The target is a glutathione S-transferase-like protein from Gammaproteobacteria.

Target sequence (residues written without a prefix): MSNLFQNLTTQSVTLYYSPTCGYCYRVLNAIEAMNLKIATENIRFNNEARVELYKGGGKTQVPALRIKDAEGKIHWMYESLDIIEFLETQFTSPTA

Starting antibody Fv (heavy chain H:, light chain L:, each numbered sequentially): VH: EVTLKESGPALVKPTQTLTLTCTFSGFSLDALGATLGWIRQPPGKALEWLANIVWNDEKAYNPSLKNRLTISKDTSKNQVVLTMTNMDPVDTATYYCARWGYDGTGVWGQGTMVTVSS VL: DIQMTQSPSSLSASVGDRVTITCLASEDIDNELAWYQQKPGKAPKLLIYAADNLESGVPSRFSGSGSGTDYTLTISSLQPEDFATYYCQQYYIAPFTFGGGTKVEIK

The predicted pose of the binder on its target:
């Protein structure tokens, strides 16, 4: 997983979510527990974000992680547990 | 148990600003995902959504009300406040505070009737 | 804005009848639809969320169905306490619009 997206920072990702989405709470809680600062887009309030989500992945399913790689190419990751594992691997790897 | 209660004036004159307060208990609006909103209903007419505010202070407003609405929260008082400027007799309605959950709007206050009249 | 067209606007039915109320959205709302019951002088009560999920404590005679733009609330055997006005609401995108309501009268 980490080999696919080398040299990412937390500015490379944005979480698309809805406040009425239970699985989105799972991701939001994990981000807070990891002490990460991740940009978010609320698709219930922001129509442009909802349209971007649909165009990027062909669906408006949330939670979704928008990942911008080093070349500026956009990738979408959907499942809440996959998103949590990705963020943990990319941004919280232990050094000891 | 979650409870919500609306308070504010029962009578407002045209052109005045209406201020409504929703006092709640049983949850924190700072909790992740917490969302409160306002809905109104003119006598004998359908429900109309007005505004929502979420835990992270994001806000959404009904655009049909031409920027007449402002929603804010005071988490130290467990309150959400709606202001509506330039009131008109057509704004006569029952105003509800409601808690938005991941399963829709499941908890409503009892509502407060606001009459706009000279 | 998504318009919600609810029909019929009113109906009369007998106890035990099957009642069907429809709600048409002006665009696909991906099952982000709720149904509410409102009795005179009372706040609305959530019955159904996500088009077909029954809220806790709501009698099983209530059910929801549909997808895309077409949604239905069904009361399988109407009871005297079901006299009320029923509303649909989309919560897919703000403004979170309601249908015009259906007043159900018991004969």
């Amino acid at each position: 997983m980490s080999n696919l997206f080398q040299n990412l920072t937390t500015q490379s990702v944005t979480l698309y979510y809805s406040p009425t989405c239970g699985y989105c709470y799972r991701v939001l809680n994990a981000i807070e527990a990891m002490n990460l600062k991740i940009a978010t887009e609320n698709i219930r309030f922001n129509n442009e974000a909802r349209v971007e989500l649909y165009k990027g992945g062909g669906k408006t399913q949330v939670p979704a992680l928008r990942i911008k790689d080093a070349e500026g190419k956009i990738h979408w990751m959907y499942e809440s547990l996959d998103i949590i594992e990705f963020l943990e691997t990319q941004f919280t790897s232990p050094t000891a | 148990e979650v409870t919500l209660k609306e308070s504010g004036p029962a009578l407002v004159k045209p052109t005045q600003t209406l201020t409504l307060t929703c006092t709640f208990s049983g949850f924190s609006l700072d909790a992740l995902g917490a969302t409160l909103g306002w809905i109104r209903q003119p006598p004998g007419k359908a429900l109309e959504w007005l505004a929502n505010i979420v835990w992270n202070d994001e806000k959404a407003y009904n655009p049909s009300l031409k920027n007449r609405l402002t929603i804010s929260k005071d988490t130290s008082k467990n309150q959400v406040v709606l202001t509506m400027t330039n009131m008109d007799p057509v704004d006569t309605a029952t105003y509800y505070c409601a808690r938005w959950g991941y399963d829709g709007t499941g908890v409503w206050g009892q509502g407060t009737m606001v009459t706009v009249s000279s | 804005d998504i318009q919600m067209t609810q029909s019929p606007s009113s109906l009369s039915a007998s106890v035990g009848d099957r009642v069907t109320i429809t709600c048409l959205a002006s665009e696909d709302i991906d099952n982000e639809l709720a149904w509410y019951q409102q009795k005179p002088g009372k706040a609305p009560k959530l019955l159904i969320y996500a088009a077909d999920n029954l809220e806790s404590g709501v009698p099983s005679r209530f059910s929801g169905s549909g997808s895309g733009t077409d949604y239905t609330l069904t009361i399988s055997s109407l009871q005297p306490e079901d006299f009320a006005t029923y509303y649909c609401q989309q919560y897919y995108i703000a403004p979170f619009t309601f249908g015009g309501g259906t007043k159900v009268e018991i004969k």

All structures and outcomes here are computed predictions, with no binding measurements behind them.

## Step 1: H:Asn56

Problem: What does H:Asn56→Tyr do in CDR-H2?

Solution: It is predicted to be roughly neutral and is not kept. The asparagine hydrogen-bonds to Tyr17, whereas the tyrosine rests against Thr40. The new packing may offset the lost bond.

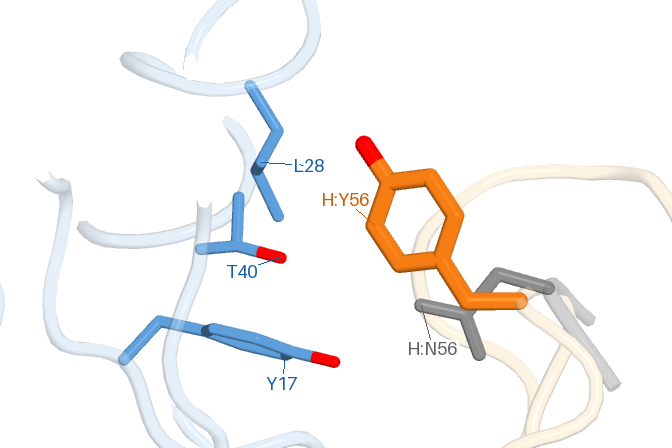
H:Asn56→Tyr near Tyr17, Leu28 and Thr40, with the old side chain gray, the new one orange and target residues blue. Throughout, dashed lines are the polar contacts of just the one model drawn; the text counts only contacts that most of the models share.

## Step 2: L:Ile93

Problem: How does L:Ile93→Leu fare in CDR-L3?

Solution: It comes out about level, so the starting design stays. Leucine retains the contacts with Arg44 and Asn47 but not Arg50, and the H:Gly33 backbone loses its hydrogen bond to Tyr25. Either aliphatic shape seems to fit.

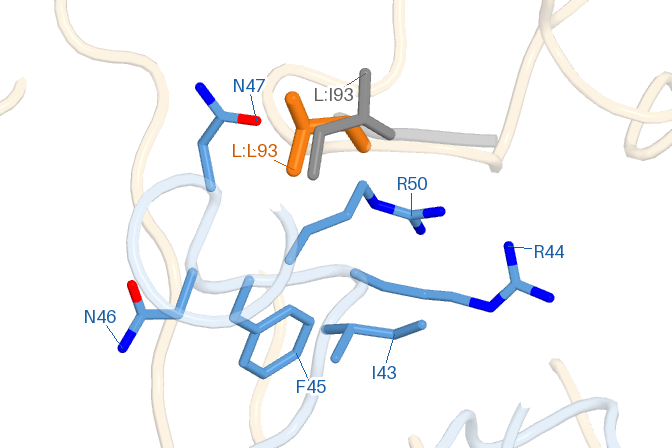
L:Ile93→Leu beside Arg44, Asn47 and Arg50.

## Step 3: H:Val54

Problem: What follows from H:Val54→Leu in CDR-H2?

Solution: The mutation is predicted to be beneficial and gives the best design so far. Valine touches Pro19 and Phe45, while leucine here touches only Phe45. Elsewhere, H:Trp55 meets Tyr25 and L:Glu32 hydrogen-bonds to Thr20, though H:Gly33 loses its bond to Tyr25 and H:Tyr102 leaves Cys21. Leucine's own contacts do not explain the gain, which may come from its neighbors resettling.

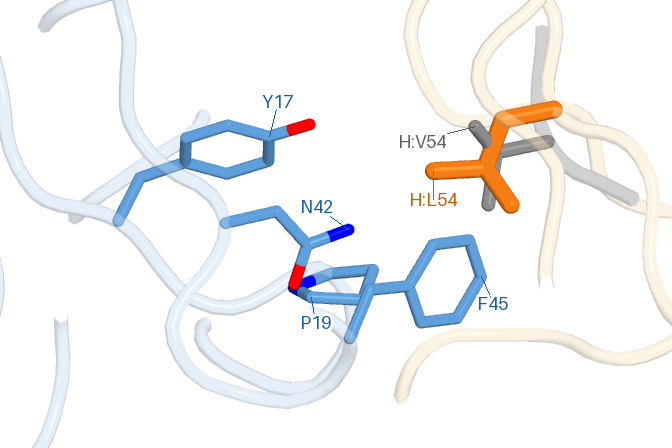
H:Val54→Leu with Tyr17, Pro19, Asn42 and Phe45.

## Step 4: L:Ile93

Problem: What happens when L:Ile93→Lys adds a positive charge to CDR-L3?

Solution: It comes out behind in the prediction, and isoleucine stays. Lysine keeps Asn47 but loses Arg44, whose hydrogen bond to the binder backbone shifts from L:Tyr92 to L:Tyr91. Since leucine is tolerated, the likely trouble is placing a positive charge near Arg44 and Arg50.

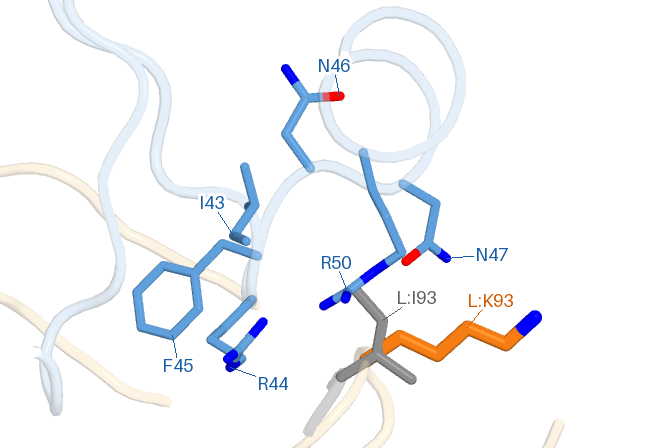
L:Ile93→Lys beside Arg44, Asn47 and Arg50.

## Step 5: L:Ala94

Problem: How does the design respond to L:Ala94→Leu in CDR-L3?

Solution: The mutation is predicted to be strongly deleterious and is dropped. Alanine makes a backbone-to-backbone hydrogen bond with Arg44, which leucine trades for packing on Arg44 and Phe45. Neighboring backbone bonds rearrange, and the bonds from H:Asn56 to Tyr17 and L:Glu32 to Thr20 disappear. The extra bulk probably keeps the two backbones from pairing.

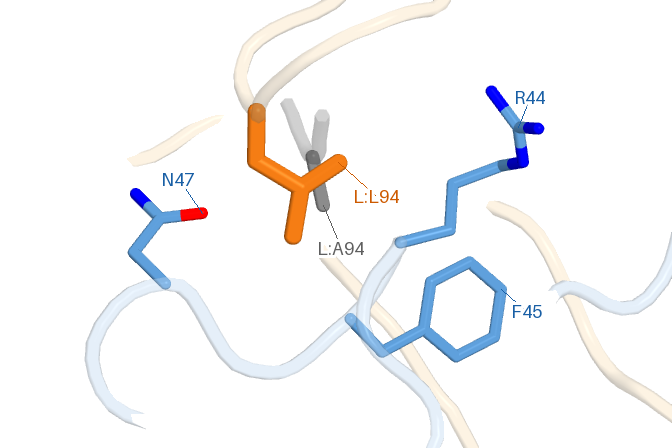
L:Ala94→Leu with Arg44, Phe45 and Asn47.

## Step 6: H:Gly33

Problem: What is the effect of H:Gly33→Met in CDR-H1?

Solution: It comes out ahead in the prediction and is carried forward. Glycine only grazes Tyr25, but methionine lies against Pro19 and the helix residues Cys24, Tyr25 and Leu28. Covering this largely nonpolar patch with a flexible hydrophobic chain appears to outweigh losing the H:Trp55 contact with Tyr25 and the L:Glu32 bond to Thr20.

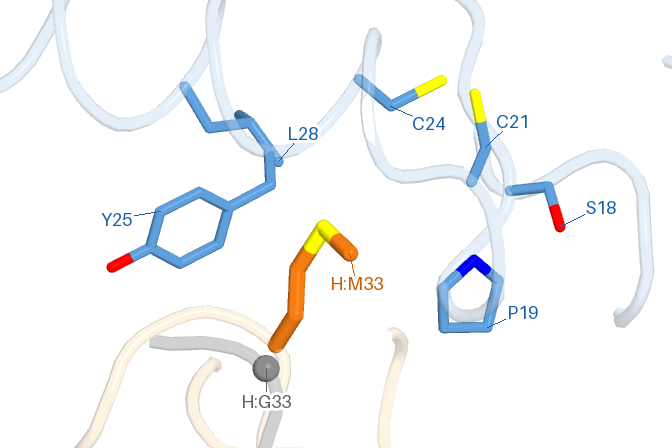
H:Gly33→Met among Pro19, Cys24, Tyr25 and Leu28.

## Step 7: H:Asn56

Problem: What does an acid do in CDR-H2, with H:Asn56→Asp?

Solution: The prediction is essentially unchanged, so asparagine remains. Aspartate gives up the hydrogen bond to Tyr17 and merely brushes it and Thr40. H:Glu58 switches its bond from Tyr17 to Asn42, and H:Trp55 leaves Leu28. As in step 1, the bond from H:Asn56 looks dispensable.

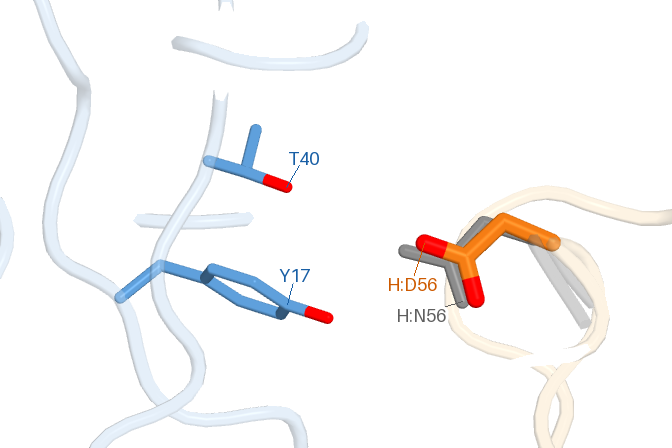
H:Asn56→Asp near Tyr17 and Thr40.

## Step 8: H:Trp55

Problem: How does H:Trp55→Leu in CDR-H2 compare with the best design so far?

Solution: It falls far behind in the prediction and is discarded. Tryptophan packs against Tyr17 and Leu28, while leucine finds no lasting contact. H:Leu32 also loses Asn29 and H:Met33 loses Cys24, and a new salt bridge from L:Glu27 to Arg50 does not compensate. The broad indole ring probably spans a gap that leucine cannot.

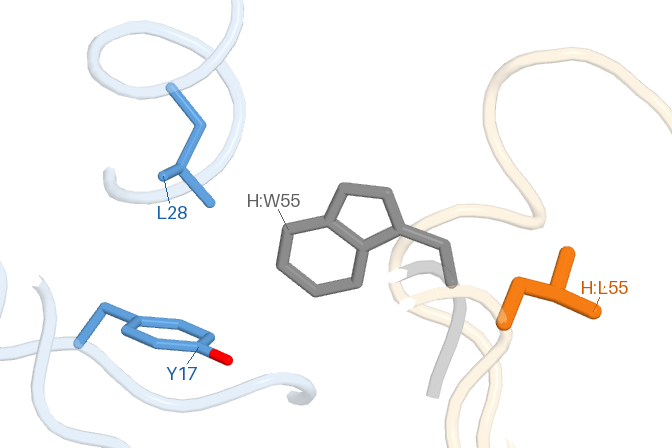
H:Trp55→Leu with Tyr17 and Leu28.

## Step 9: H:Ala31, H:Ala34 and H:Thr35

Problem: What do H:Ala31→Glu, H:Ala34→Val and H:Thr35→Glu do together in CDR-H1?

Solution: The set is predicted to be beneficial, and all three are kept. Neither of the first two positions touches the target steadily, before or after. H:Thr35 only skims Pro19, whereas H:Glu35 forms a salt bridge with Arg44 and packs against Phe45. L:Glu32 gives up its own bridge to Arg44 and bonds to Thr20, and the L:Tyr92 backbone bond moves from Arg44 to Arg50. The new charge pairing is a plausible contributor, but no mutation is tested alone.

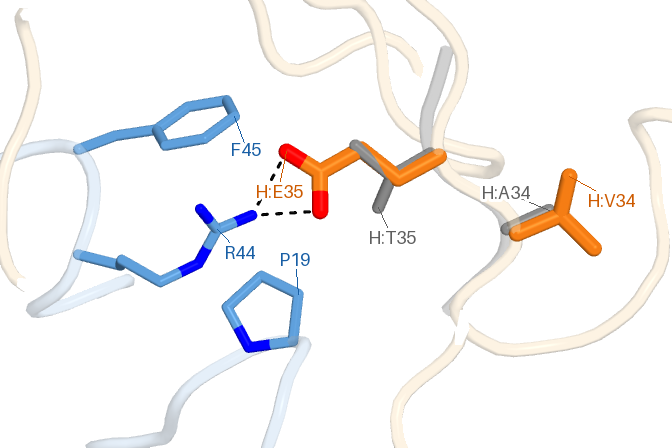
H:Thr35→Glu and H:Ala34→Val with Pro19, Arg44 and Phe45.

## Step 10: H:Leu32

Problem: What comes of H:Leu32→Trp in CDR-H1?

Solution: The prediction puts it far behind, so leucine stays. Leucine sits on Tyr25, Leu28 and Asn29 of the helix. Tryptophan keeps the first two and exchanges Asn29 for packing and a hydrogen bond with the target's Glu32, while H:Tyr102 loses Tyr25. The ring may be too bulky here, though the contacts alone do not explain so large a drop.

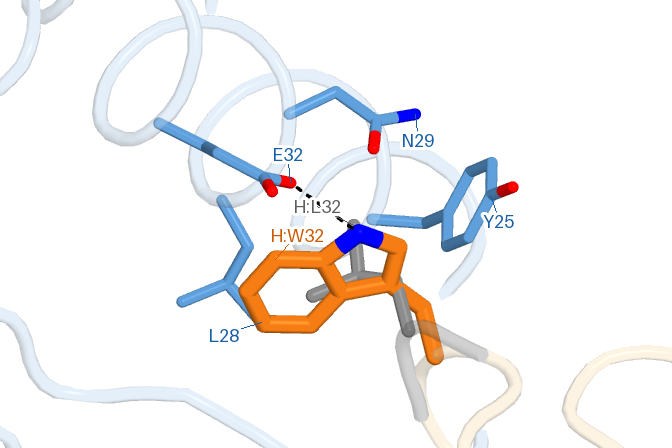
H:Leu32→Trp with the target's Tyr25, Leu28, Asn29 and Glu32.

## Step 11: H:Leu32, L:Tyr91 and L:Tyr92

Problem: How does H:Leu32→Pro fare alongside L:Tyr91→Ala and L:Tyr92→Arg in CDR-L3?

Solution: The combination is predicted to be strongly deleterious and is rejected. Proline hardly reaches the helix that leucine covers. Alanine loses both the Thr20 packing and the backbone bond to Arg44. Arginine retains packing and a backbone bond with Arg50, but loses the side-chain bond and brings like charges together. Any of these could contribute.

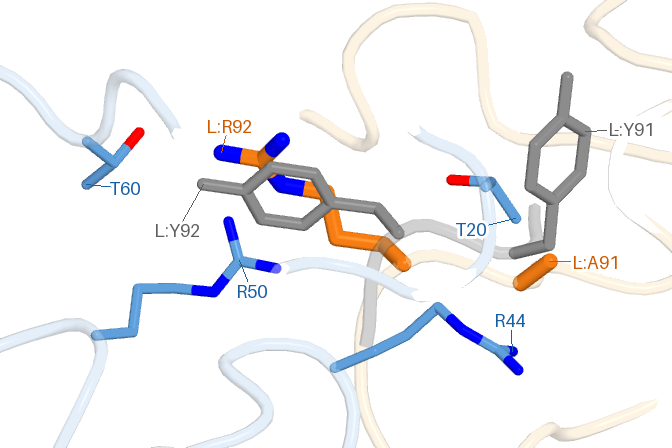
L:Tyr92→Arg and L:Tyr91→Ala near Thr20, Arg44 and Arg50.

## Step 12: H:Glu35, H:Leu36 and H:Leu54

Problem: What is the joint effect of H:Glu35→Thr, H:Leu36→Tyr and H:Leu54→Thr?

Solution: They are predicted to be about neutral and are not adopted. The salt bridge to Arg44 goes, H:Thr54 keeps Phe45 but not Pro19, and neither H:Leu36 nor H:Tyr36 makes steady contact. Among other shifts, H:Asn52 gains Phe45 and H:Glu58 bonds to Thr40, while H:Tyr102 and L:Glu32 lose Thr20. The new contacts may compensate, or the bridge may matter less than step 9 suggests.

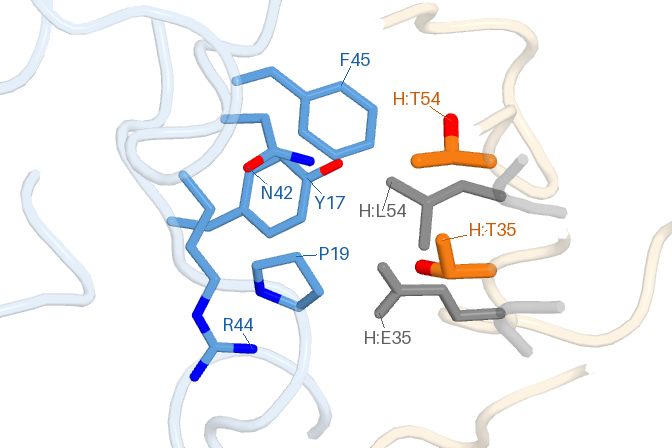
H:Leu54→Thr and H:Glu35→Thr with Pro19, Arg44 and Phe45.

## Step 13: H:Glu35, H:Tyr102 and L:Tyr91

Problem: Where do H:Glu35→Asp, H:Tyr102→Gln and L:Tyr91→Pro leave the design?

Solution: It comes out far behind in the prediction, and none is kept. Aspartate preserves the salt bridge to Arg44, and proline the backbone bond. However, glutamine in CDR-H3 loses the tyrosine's packing on Thr20, Gly22 and Tyr25, and proline also loses Thr20. The bonds from L:Glu32 to Thr20 and from the L:Tyr92 side chain to Arg50 vanish too. Uncovering Thr20 from several sides may be costly, but the causes cannot be separated.

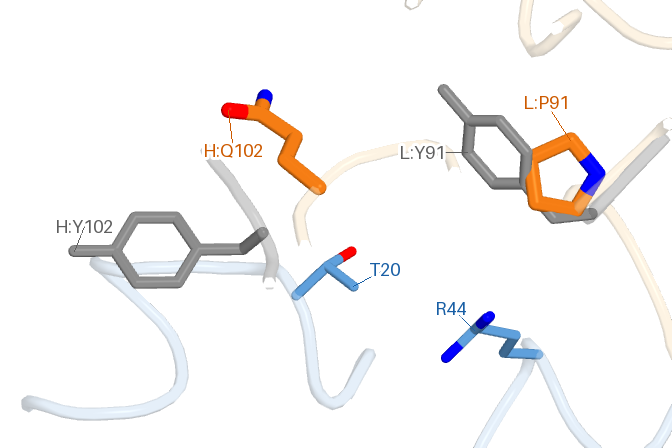
H:Tyr102→Gln and L:Tyr91→Pro near Thr20 and Arg44, with the old binder overlaid on the new pose.

## Step 14: H:Tyr102

Problem: What does H:Tyr102→Leu do on its own?

Solution: It is predicted to be roughly neutral, and tyrosine stays. Packing on Thr20, Gly22 and Tyr25 gives way to glancing contact with Pro19, Thr20, Cys21 and Tyr25. The ring seems dispensable, so its loss alone is unlikely to explain step 13.

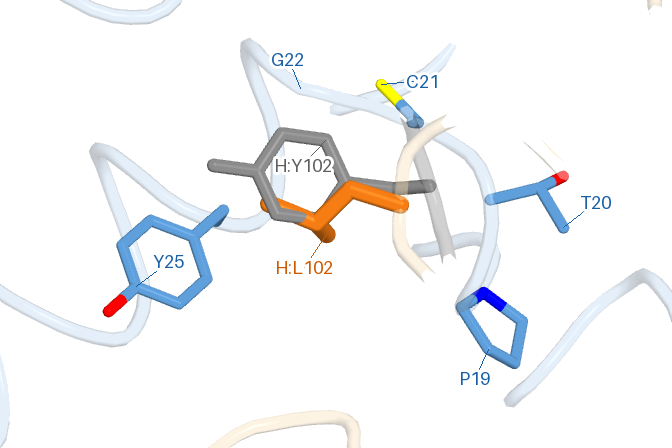
H:Tyr102→Leu with Pro19, Thr20, Cys21, Gly22 and Tyr25.

## Step 15: H:Tyr102, L:Tyr91 and L:Tyr92

Problem: What happens with H:Tyr102→Phe, L:Tyr91→Leu and L:Tyr92→His?

Solution: The trio is predicted to be deleterious and is set aside. Phenylalanine holds only Tyr25. Leucine loses Thr20 and the backbone bond to Arg44, while histidine preserves the contacts with Arg50. L:Glu32 also loses its bond to Thr20, so weaker coverage there is again a possible cause.

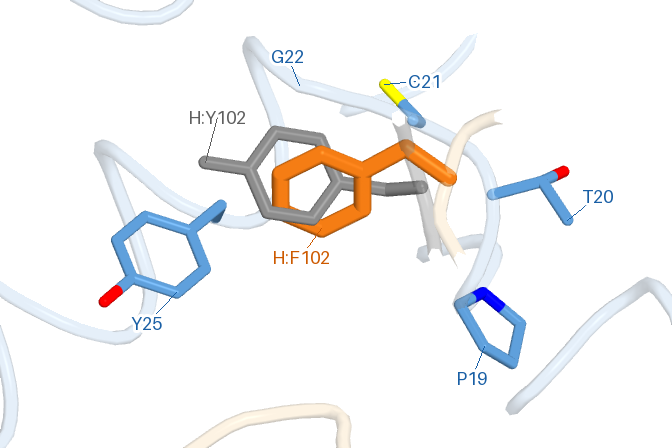
H:Tyr102→Phe near Thr20, Gly22 and Tyr25.

## Step 16: H:Glu58, L:Tyr91 and L:Tyr92

Problem: How do H:Glu58→Asp, L:Tyr91→Phe and L:Tyr92→His fare together?

Solution: They come out behind in the prediction and are not kept. The shorter acid in CDR-H2 stays on Phe45 but bonds to Asn42 instead of Tyr17. Phenylalanine keeps Thr20 without the backbone bond to Arg44, and histidine again holds Arg50. The lost bonds may matter, though histidine, shared with step 15, cannot be ruled out.

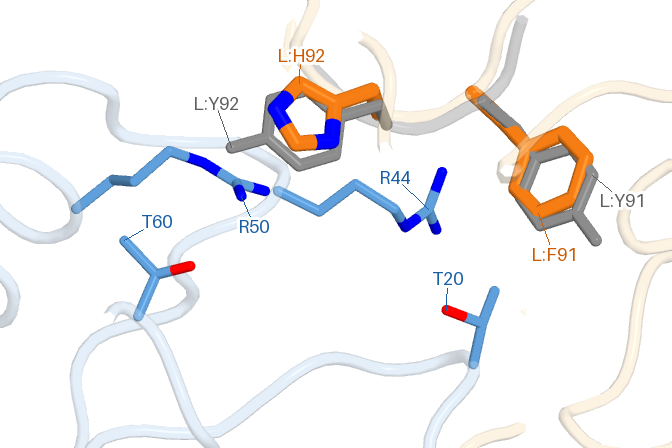
L:Tyr92→His and L:Tyr91→Phe near Thr20, Arg44 and Arg50.

## What this target wants

The best design overall comes from step 9 and is predicted to be far ahead of the start, with a confidently modelled interface. It carries H:Ala31→Glu, H:Gly33→Met, H:Ala34→Val, H:Thr35→Glu and H:Val54→Leu.

Final sequence: VH: EVTLKESGPALVKPTQTLTLTCTFSGFSLDELMVELGWIRQPPGKALEWLANILWNDEKAYNPSLKNRLTISKDTSKNQVVLTMTNMDPVDTATYYCARWGYDGTGVWGQGTMVTVSS VL: DIQMTQSPSSLSASVGDRVTITCLASEDIDNELAWYQQKPGKAPKLLIYAADNLESGVPSRFSGSGSGTDYTLTISSLQPEDFATYYCQQYYIAPFTFGGGTKVEIK

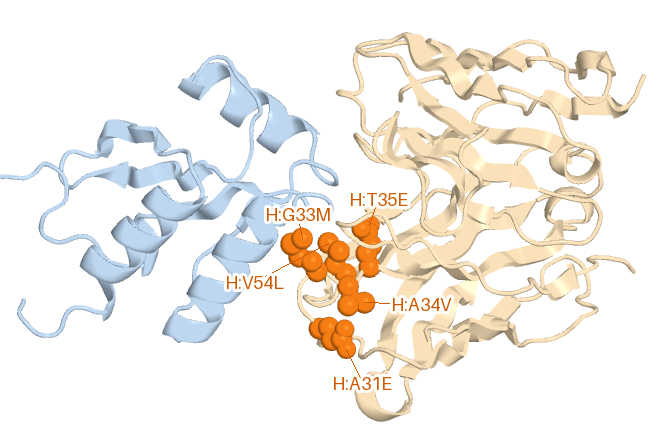
The final complex, with the target pale blue, the binder pale orange and side chains that differ from the start as orange spheres.

The predictions favor well-fitted hydrophobic side chains over the patch formed by Tyr17, Pro19 and the helix from Cys24 to Asn29: medium-sized H:Leu32, flexible H:Met33 and the large ring of H:Trp55. H:Leu54 extends this cover to Phe45.

Around Arg44 and Arg50, they favor a small L:Ala94 that allows backbone pairing, an aliphatic residue like L:Ile93, and keeping L:Tyr91 and L:Tyr92, although those tyrosines are changed only in combinations. The acid H:Glu35 complements Arg44, but its individual worth is uncertain. H:Asn56 and H:Tyr102 tolerate the single mutations tried.

The predictions argue against positive charges beside the target's arginines, added bulk at L:Ala94 or H:Leu32, shrinking H:Trp55, and stripping several contacts from Thr20 at once.